User: Which surface of Caulobacter plasmid stabilization protein ParE does this antibody Fv cover?

Target: MGFRLSRKADEDIIRLYVEGAGQFGEAQAERYYADLRRTLSVLAAYPFAAREHTELRPPVRIHPFRSHIIVYVVDGEDILILRVRHALEDWQRDPR

Starting design: VH: QITLKESGPTLVKPTQTLTLTCTVSGFSLTESAIHWIRQPPGKALEWLGVIKIKGKTKYNAAFMSRLTITKDNSKNQVVLTMNNMDPVDTATYYCARSVQYIRALDYWGQGTLVTVSS VL: DIQMTQSPSSLSASVGDRVTITCKASQDIYDYLAWYQQKPGKAPKLLIYDADDRHTGVPDRFSGSGYGTDFTFTISSLQPEDIATYFCQQTYSSSFTFGQGTKLEIK

Backbone model:
């Protein structure tokens, strides 16, 4: 069981790295990226840990990761990462 | 099918309290936030506030002293209360939902025109 | 508050024309931007969310683009039923704000 990135997820991760490197330096951006990859691997191993949001069309699973959210679906034996989005400004303090 | 419908009085006198009810169907208030938005005739949309899935609220600072939003998940109802109405508060009032992933207002009620006059 | 500024405030176009409306945010909102269509006497209808994702059932002549502060909404070939006012909205902050609207008319 592994993970794959959509085009938008790949672009999201590039932007996340560039922003982090500019704001906090390359060393910090590398650590954040390494932690993200580790989290993606854990999600691939436990794909049903996050709740499925069936109120959406199509349904997706959402997992928080620091200042971001990981949006994914289960796709056969793998997970497909749809987005790695910046968390909303005010919603970090009230996640639900 | 997802629906929202606003109900309440269409005519309110100055200084009175407006109470509007949003009744929802086709989705759960435990998984969606409900917003109130108004539109004065011929003018832009104004966001009033939101009640989130766990019942926390946030209000537009311009209205927060006069607004209360509450809900009853079992009745599929969200209630807007706005105190001390003034003729400038004449507008069409909408309820609309947002969901965590989209965050946009993906379904709106038809709206109700509230006129504030003597 | 995050201010949203649309331009133009109104425009006239012919059936079949390409129509472009812009929206500017007062701060970085990433791609947390929605576009709505509002026909006279009706509630707004969501067209685009996340800057460029079409909502369910929205025809593909409607599109959006942008990131950060500058966003564009496009109708690739204007149809008679597209007469409406169009609004952008930031969805980054839970204190939502809307653009002032762009009134679209057919010549």
């Amino acid at each position: 069981m592994g993970f794959r990135l959509s085009r938008k997820a790949d672009e999201d991760i590039i932007r996340l790295y560039v922003e982090g490197a500019g704001q906090f330096g390359e060393a910090q951006a590398e650590r954040y990226y390494a932690d993200l990859r580790r989290t993606l691997s854990v999600l691939a191993a436990y794909p049903f840990a996050a709740r499925e949001h069936t109120e959406l069309r199509p349904p997706v699973r959402i997992h928080p990761f620091r200042s971001h959210i990981i949006v994914y679906v289960v796709d056969g034996e793998d997970i497909l990462i749809l987005r790695v989005r910046h968390a909303l400004e005010d919603w970090q303090r009230d996640p639900r | 099918q997802i629906t929202l419908k606003e109900s309440g009085p269409t005519l309110v006198k100055p200084t009175q309290t407006l109470t509007l009810t949003c009744t929802v169907s086709g989705f759960s208030l435990t998984e969606s936030a409900i917003h109130w938005i108004r539109q004065p005739p011929g003018k832009a949309l104004e966001w009033l506030g939101v009640i989130k899935i766990k019942g926390k609220t946030k209000y537009n600072a311009a209205f927060m002293s006069r607004l209360t939003i509450t809900k009853d998940n079992s009745k599929n109802q969200v209630v807007l209360t706005m105190n001390n109405m003034d003729p400038v508060d004449t507008a069409t009032y909408y309820c609309a939902r947002s969901v965590q992933y989209i965050r946009a207002l993906d379904y709106w009620g038809q709206g109700t025109l509230v006129t504030v006059s003597s | 508050d995050i201010q949203m500024t649309q331009s133009p405030s109104s425009l006239s176009a012919s059936v079949g024309d390409r129509v472009t409306i812009t929206c500017k945010a007062s701060q970085d909102i990433y791609d947390y931007l929605a576009w709505y269509q509002q026909k006279p006497g009706k509630a707004p209808k969501l067209l685009i969310y996340d800057a460029d994702d079409r909502h369910t059932g929205v025809p593909d002549r409607f599109s959006g683009s942008g990131y950060g502060t500058d966003f564009t909404f496009t109708i690739s070939s204007l149809q008679p039923e597209d007469i409406a006012t169009y609004f952008c909205q930031q969805t980054y902050s839970s204190s939502f704000t809307f653009g002032q609207g762009t009134k679209l008319e057919i010549k």

Reply: It covers a charged helix, strands bearing hydrophobic residues and arginines, and neighbouring loops. All structures and binding effects here are computed, with none tested experimentally. H: and L: mark the binder's heavy and light chains, unprefixed residues are the target's, and numbering is sequential along each chain.

User: In round one, how do H:R97N, L:D31T, L:D52N and L:D53N affect recognition?

Reply: H:Arg97 grazes Glu55, L:Asp31 forms salt bridges with Arg83 and Arg85, and L:Asp52 and L:Asp53 pair with Lys8. Predicted recognition suffers badly. No reliable pose emerges, possibly because neutral replacements give up those bridges. The start remains the current lead, which each round builds on until a variant beats it.

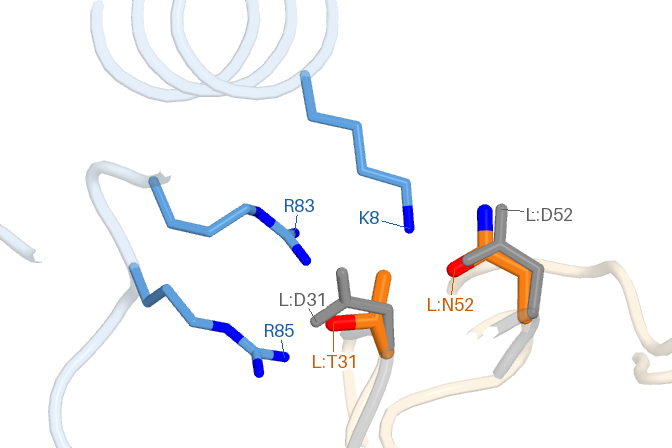
L:D31T and L:D52N near Lys8, Arg83 and Arg85, with old side chains gray, new ones orange and target residues blue. Dashes in these pictures mark polar contacts in a single prediction; the description keeps to bonds found in a majority of the models.

User: Are L:Y30T, L:D31Q, L:D50M and L:S94Y a gain or a loss?

Reply: L:Tyr30 rests against His86, both aspartates pair with Arg85, and L:Ser94 contacts Asp90 and Trp91. The prediction is a heavy loss, with no dependable pose. Removing charge beside Arg85 may contribute.

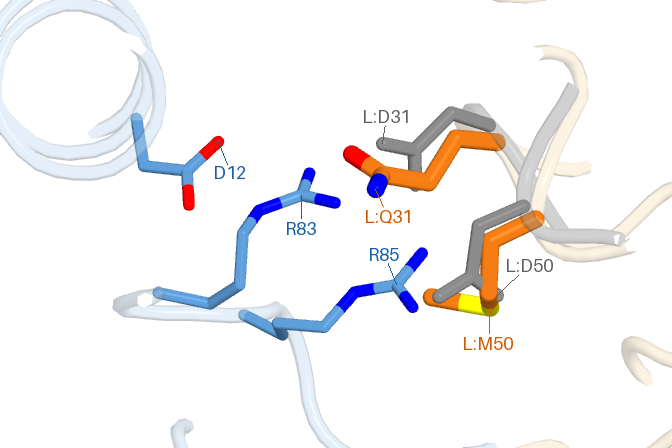
L:D31Q and L:D50M near Asp12, Arg83 and Arg85.

User: Does H:K52L reduce affinity?

Reply: H:Lys52, in CDR-H2, skims Asp90, Trp91 and Asp94. Modelled affinity seems steady. Leucine lies against Glu89 and Trp91, apparently without net benefit, so lysine stays.

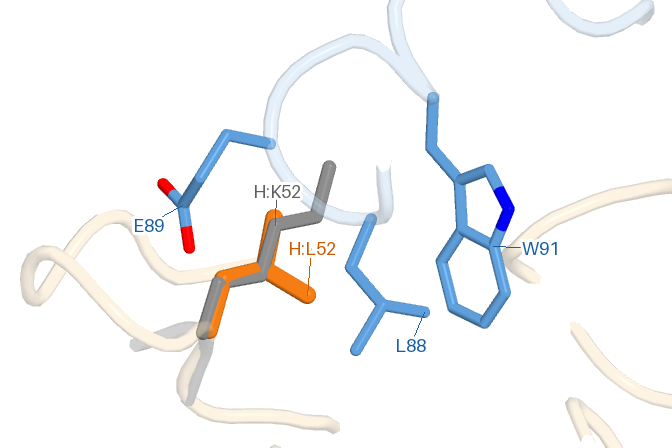
H:K52L near Leu88, Glu89 and Trp91.

User: What does L:D50L do to recognition?

Reply: L:Asp50, in CDR-L2, forms a salt bridge with Arg85. Computed recognition suffers severely, and the pose becomes uncertain. Leucine is similar in size but hydrophobic, so this single mutation suggests that the carboxylate matters.

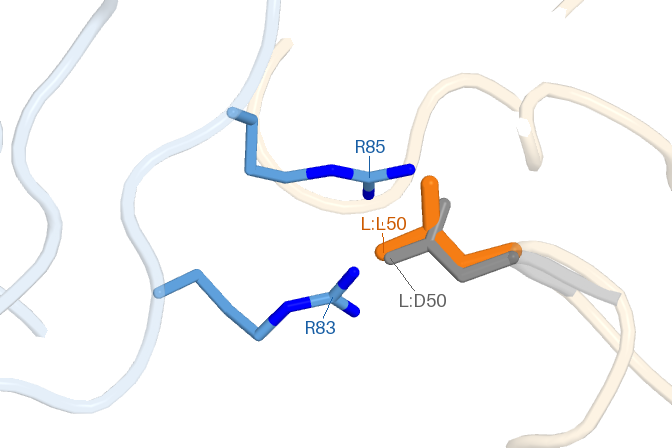
L:D50L near Arg83 and Arg85.

User: Does binding gain or lose from H:E31D, H:I53L, H:R97F and L:D31L?

Reply: H:Glu31 pairs with Arg51, H:Ile53 meets Arg96, H:Arg97 brushes Glu55, and L:Asp31 bridges Arg83 and Arg85. A large loss is predicted, without a trustworthy pose. Leucine beside two arginines is one possible cause.

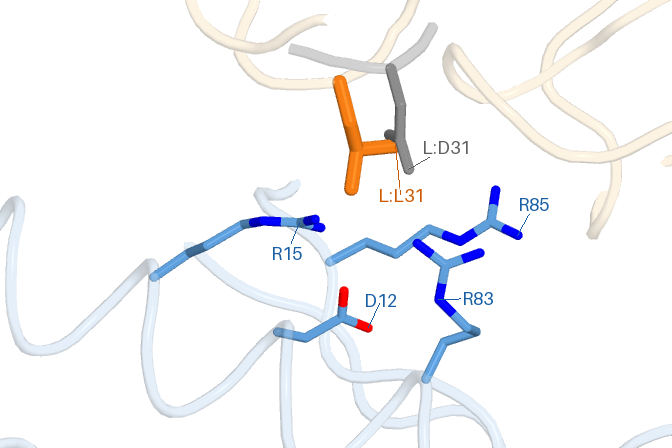
L:D31L near Asp12, Arg15, Arg83 and Arg85.

User: Do H:I53L, H:Y101F, L:Y32T and L:S95N lower affinity?

Reply: H:Ile53 touches Arg96; H:Tyr101 covers Val60, Ile62 and Val71; L:Tyr32 meets Arg85, His86 and Leu88; L:Ser95 has no lasting partner. Yes, expected affinity drops sharply. With no clear pose, the blame cannot be assigned.

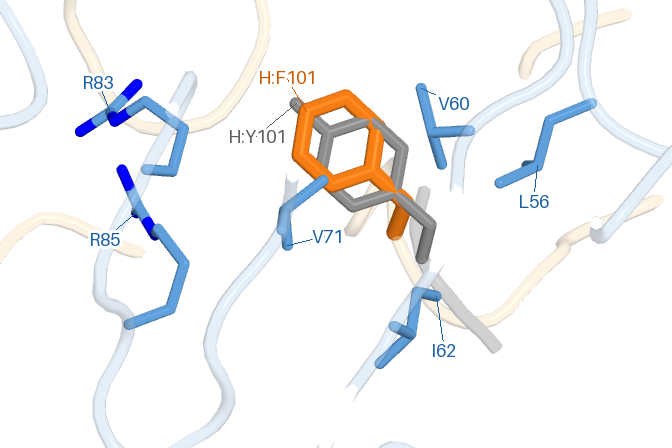
H:Y101F near Val60, Ile62 and Val71.

User: How does recognition respond to L:T91S?

Reply: L:Thr91, in CDR-L3, only grazes Leu88. Predicted recognition suffers, and the pose is unresolved. Serine lacks a methyl group, but so faint a contact hardly explains the result.

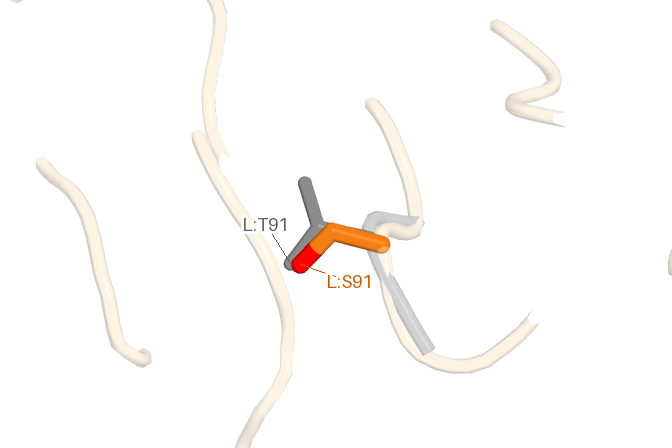
L:T91S, with no target residue close enough to draw.

User: Is H:R97H a gain or a loss?

Reply: H:Arg97, at the base of CDR-H3, scarcely reaches Glu55. Seemingly a major loss, with no convincing modelled pose. Every variant replacing this arginine fares badly, so it may support the loop's shape.

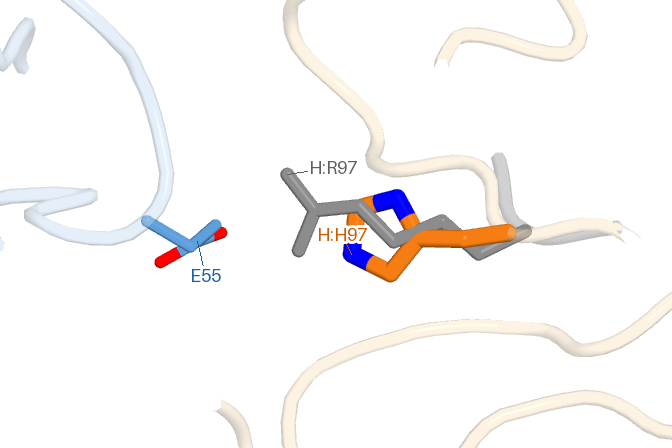
H:R97H near Glu55.

User: Does affinity fall with H:R103T, L:Y32T, L:D52P and L:S94N?

Reply: H:Arg103 and L:Ser94 contact Trp91, L:Tyr32 hydrogen-bonds to the His86 backbone, and L:Asp52 pairs with Lys8. Yes, computed affinity falls steeply. No firm pose results, perhaps because several contacts are disturbed together.

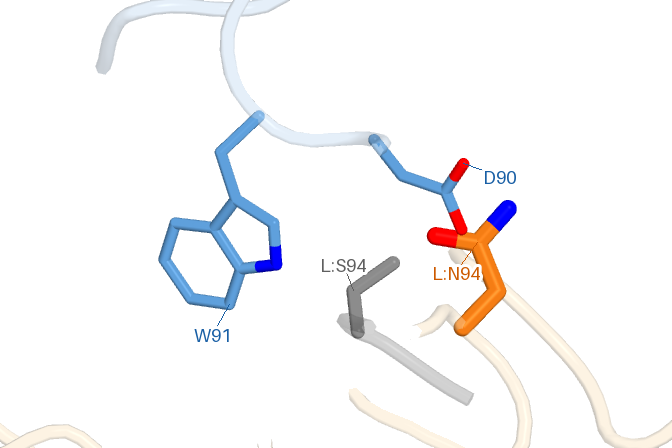
L:S94N near Asp90 and Trp91.

User: How does H:I53L alone affect recognition?

Reply: H:Ile53, in CDR-H2, leans on Arg96. Predicted recognition improves, making this the current lead. Leucine instead meets Leu88 and makes a backbone hydrogen bond with Glu89; branching farther from the backbone may suit this target loop. The earlier losses involving it probably reflect the accompanying mutations.

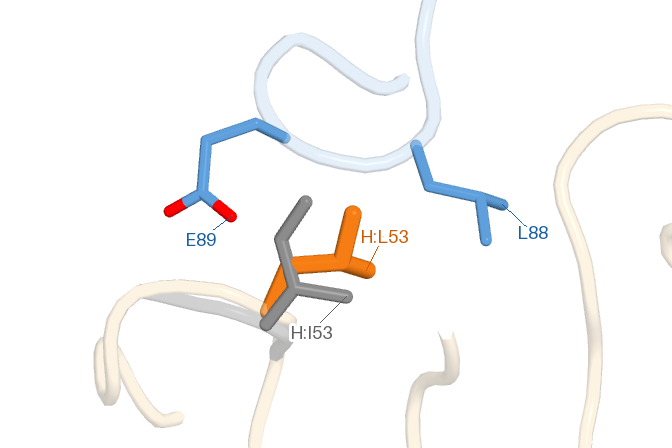
H:I53L near Leu88 and Glu89.

User: Are H:Y101R, H:R103W, L:D50Q and L:S94T a gain or a loss?

Reply: In the current lead, H:Tyr101 covers Val60 and Val71, H:Arg103 and L:Ser94 touch Trp91, and L:Asp50 bridges Arg83 and Arg85. A severe loss is expected, with no reliable pose. Putting charge on a hydrophobic patch while removing it beside arginines could explain that.

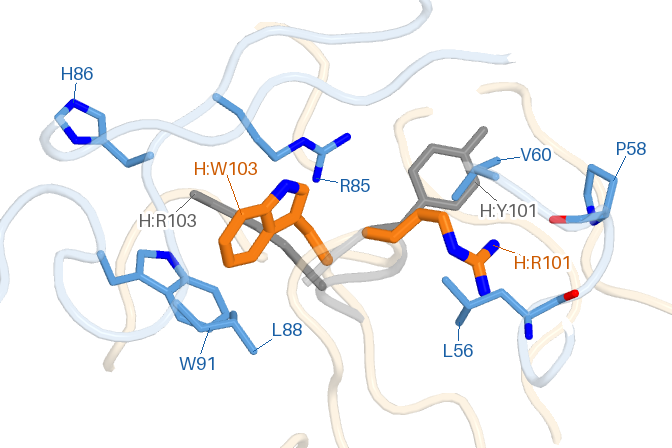
H:R103W and H:Y101R near Val60, Arg85 and Trp91.

User: Do H:S98Y, H:V99I, H:R103N and L:Y32D reduce affinity?

Reply: H:Ser98 skims Leu88 and Trp91, H:Val99 meets Leu56, and H:Arg103 and L:Tyr32 lie against Arg85. No, modelled affinity seems steady. The pose shifts: H:Tyr98 reaches Glu89, H:Ile99 keeps Leu56, H:Asn103 keeps Arg85, and L:Asp32 pairs with Arg15. Gains may offset lost Trp91 packing, and none of these is carried forward.

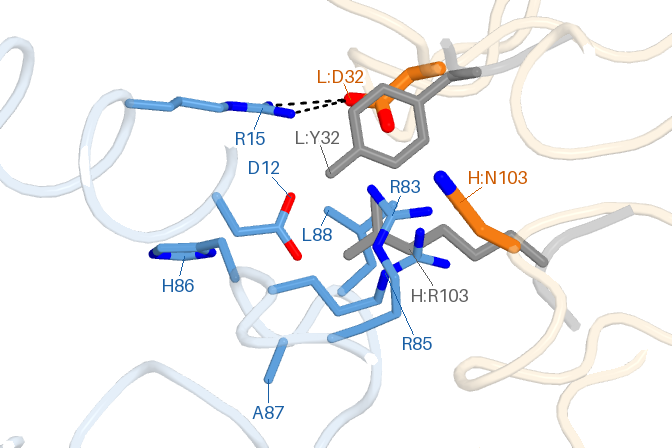
L:Y32D and H:R103N near Arg15, Arg85 and His86.

User: What happens to recognition with H:S98E, H:Y101F, H:R103L and L:D50S?

Reply: H:Ser98 brushes Leu88, H:Tyr101 covers Val60 and Val71, H:Arg103 hydrogen-bonds to Gln92, and L:Asp50 bridges Arg83 and Arg85. Predicted recognition suffers greatly, leaving the pose unsettled. Losing L:Asp50 is again a likely contributor.

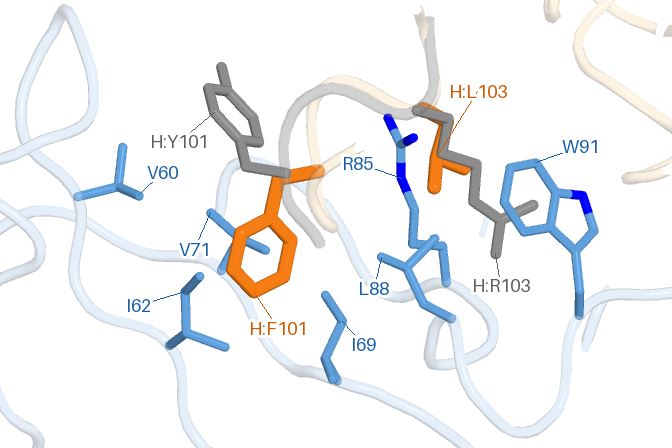
H:Y101F and H:R103L near Val60, Val71 and Trp91.

User: Does binding gain or lose from H:K56L, H:S98Y, H:Y107F and L:D31E?

Reply: The heavy-chain residues lightly touch Glu89, Leu88 and Arg57 respectively, while L:Asp31 pairs with Arg83 near Glu11. The computed loss is large, without a dependable pose. Glutamate keeps the charge, so length might matter, though the other mutations could be responsible.

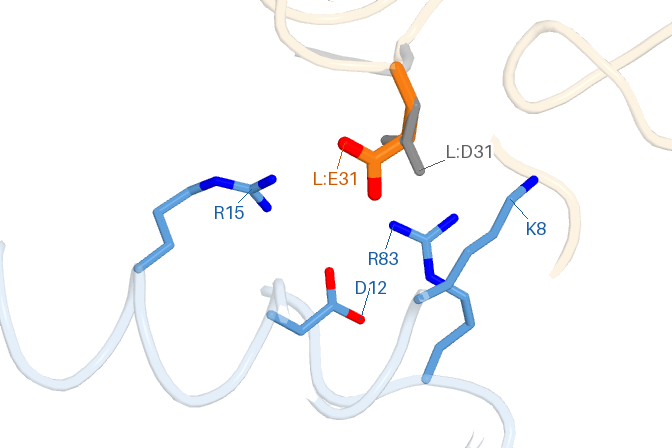
L:D31E near Lys8, Asp12, Arg15 and Arg83.

User: Do H:S98Q, H:Y101T, L:Y32D and L:T91G lower affinity?

Reply: H:Ser98 grazes Leu88, H:Tyr101 covers Val60 and Val71, L:Tyr32 meets Arg85, and L:Thr91 has a backbone hydrogen bond with Trp91. No, predicted affinity increases, and all four join the current lead. In a shifted pose, H:Gln98 rests on Leu88, while H:Thr101 contacts Ile62 and Val71 and makes a backbone hydrogen bond with Arg85. L:Asp32 bridges Arg15 and Arg85, and L:Gly91 just brushes Trp91. Smaller side chains may let the added acid reach both arginines, but no mutation is isolated.

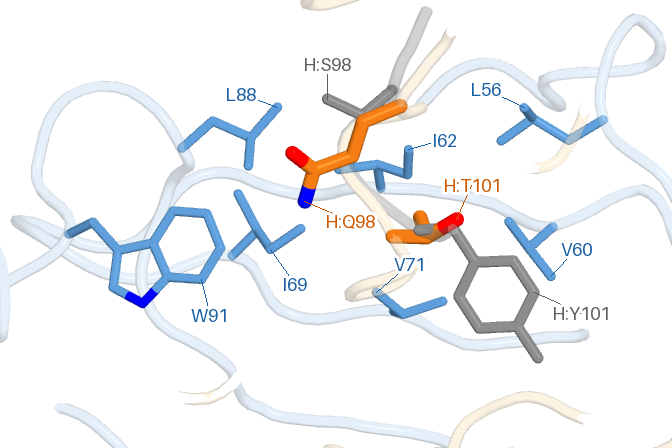
H:Y101T and H:S98Q near Ile62, Val71 and Leu88.

User: How do H:K58N, H:T101Y, H:R103E and L:G91S affect recognition?

Reply: H:Lys58 pairs with Asp94, H:Thr101 contacts Ile62 and Val71, H:Arg103 engages His86 and Trp91, and L:Gly91 skims Trp91. Modelled recognition suffers. H:Asn58 meets Pro95, H:Tyr101 spreads over Leu56, Val60 and Val71, H:Glu103 pairs with Arg85, and L:Ser91 lacks a steady partner. The new salt bridge perhaps cannot repay the lost Asp94 and Ile62 contacts.

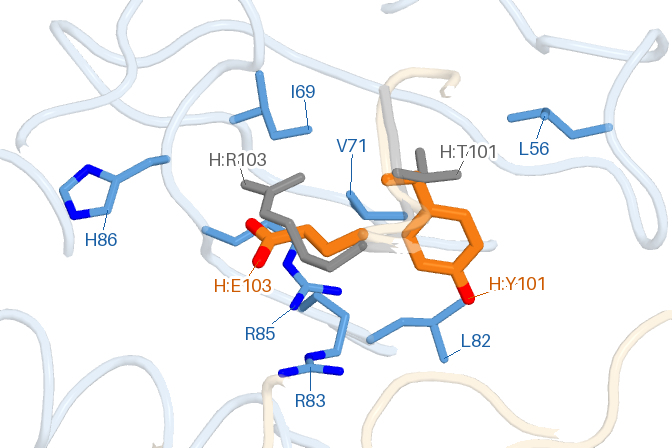
H:T101Y and H:R103E near Leu56, Val71 and Arg85.

User: Are H:L53K, H:Q98W, L:D50W and L:S93Y a gain or a loss?

Reply: H:Leu53 and H:Gln98 rest on Leu88, L:Asp50 bridges Arg83 and Arg85, and L:Ser93 grazes Trp91. A heavy loss is predicted, with no clear pose. Added bulk and lost salt bridges are plausible causes.

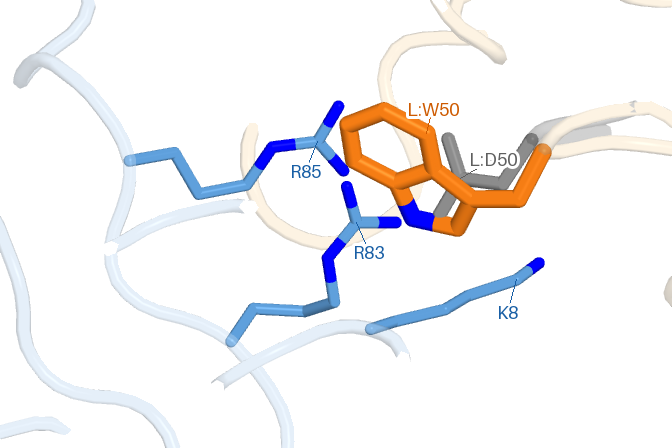
L:D50W near Lys8, Arg83 and Arg85.

User: Does H:Q100L reduce affinity?

Reply: H:Gln100, in CDR-H3, lies against Ile62 and Leu88. Yes, expected affinity decreases. Leucine keeps both contacts, but H:Lys52 loses its packing against Glu89, as does H:Lys58 against Asp94, suggesting an indirect cost to CDR-H2.

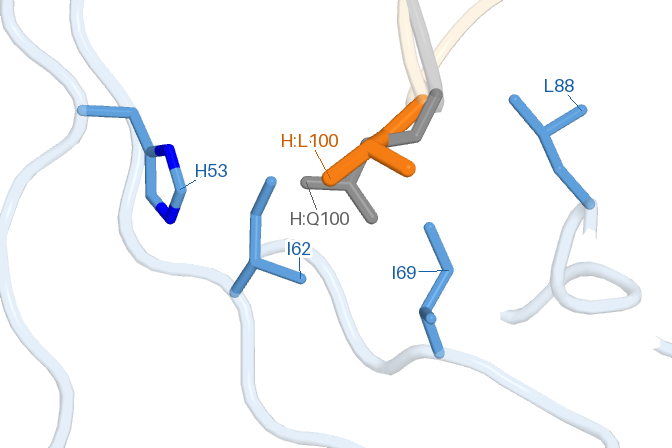
H:Q100L near His53, Ile62, Ile69 and Leu88.

User: Which design ranks highest overall?

Reply: The one carrying H:I53L, H:S98Q, H:Y101T, L:Y32D and L:T91G, which is predicted to bind far better than the start.

Final design: VH: QITLKESGPTLVKPTQTLTLTCTVSGFSLTESAIHWIRQPPGKALEWLGVIKLKGKTKYNAAFMSRLTITKDNSKNQVVLTMNNMDPVDTATYYCARQVQTIRALDYWGQGTLVTVSS VL: DIQMTQSPSSLSASVGDRVTITCKASQDIYDDLAWYQQKPGKAPKLLIYDADDRHTGVPDRFSGSGYGTDFTFTISSLQPEDIATYFCQQGYSSSFTFGQGTKLEIK

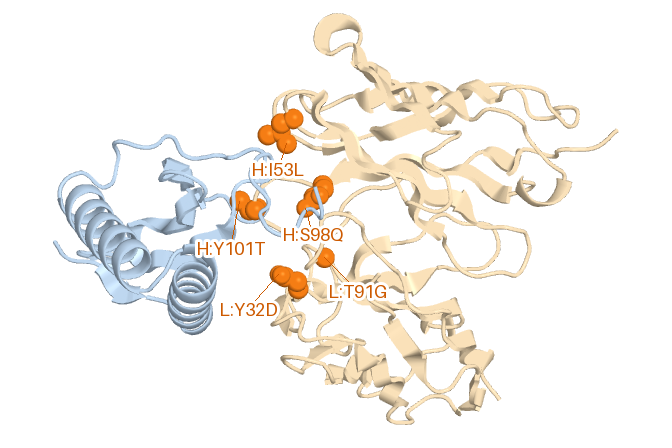
The final complex, with the target pale blue, the binder pale orange and side chains that differ from the start as orange spheres.

User: What does this target want from a binder?

Reply: The predictions favor aspartates at L:31, L:32, L:50, L:52 and L:53, facing the basic patch of Arg7, Lys8, Arg15, Arg83 and Arg85, with the clearest evidence for L:Asp50. They favor H:Leu53 against Leu88 and Glu89, and glutamine over leucine at H:100. The best combination also places H:Gln98 on Leu88, compact H:Thr101 on Ile62 and Val71, positive H:Lys58 by Asp94 and glycine at L:91, though none is assessed alone.

They argue against neutralizing those aspartates or replacing H:Arg97, despite its faint contact, and more tentatively against putting charge on the hydrophobic patch.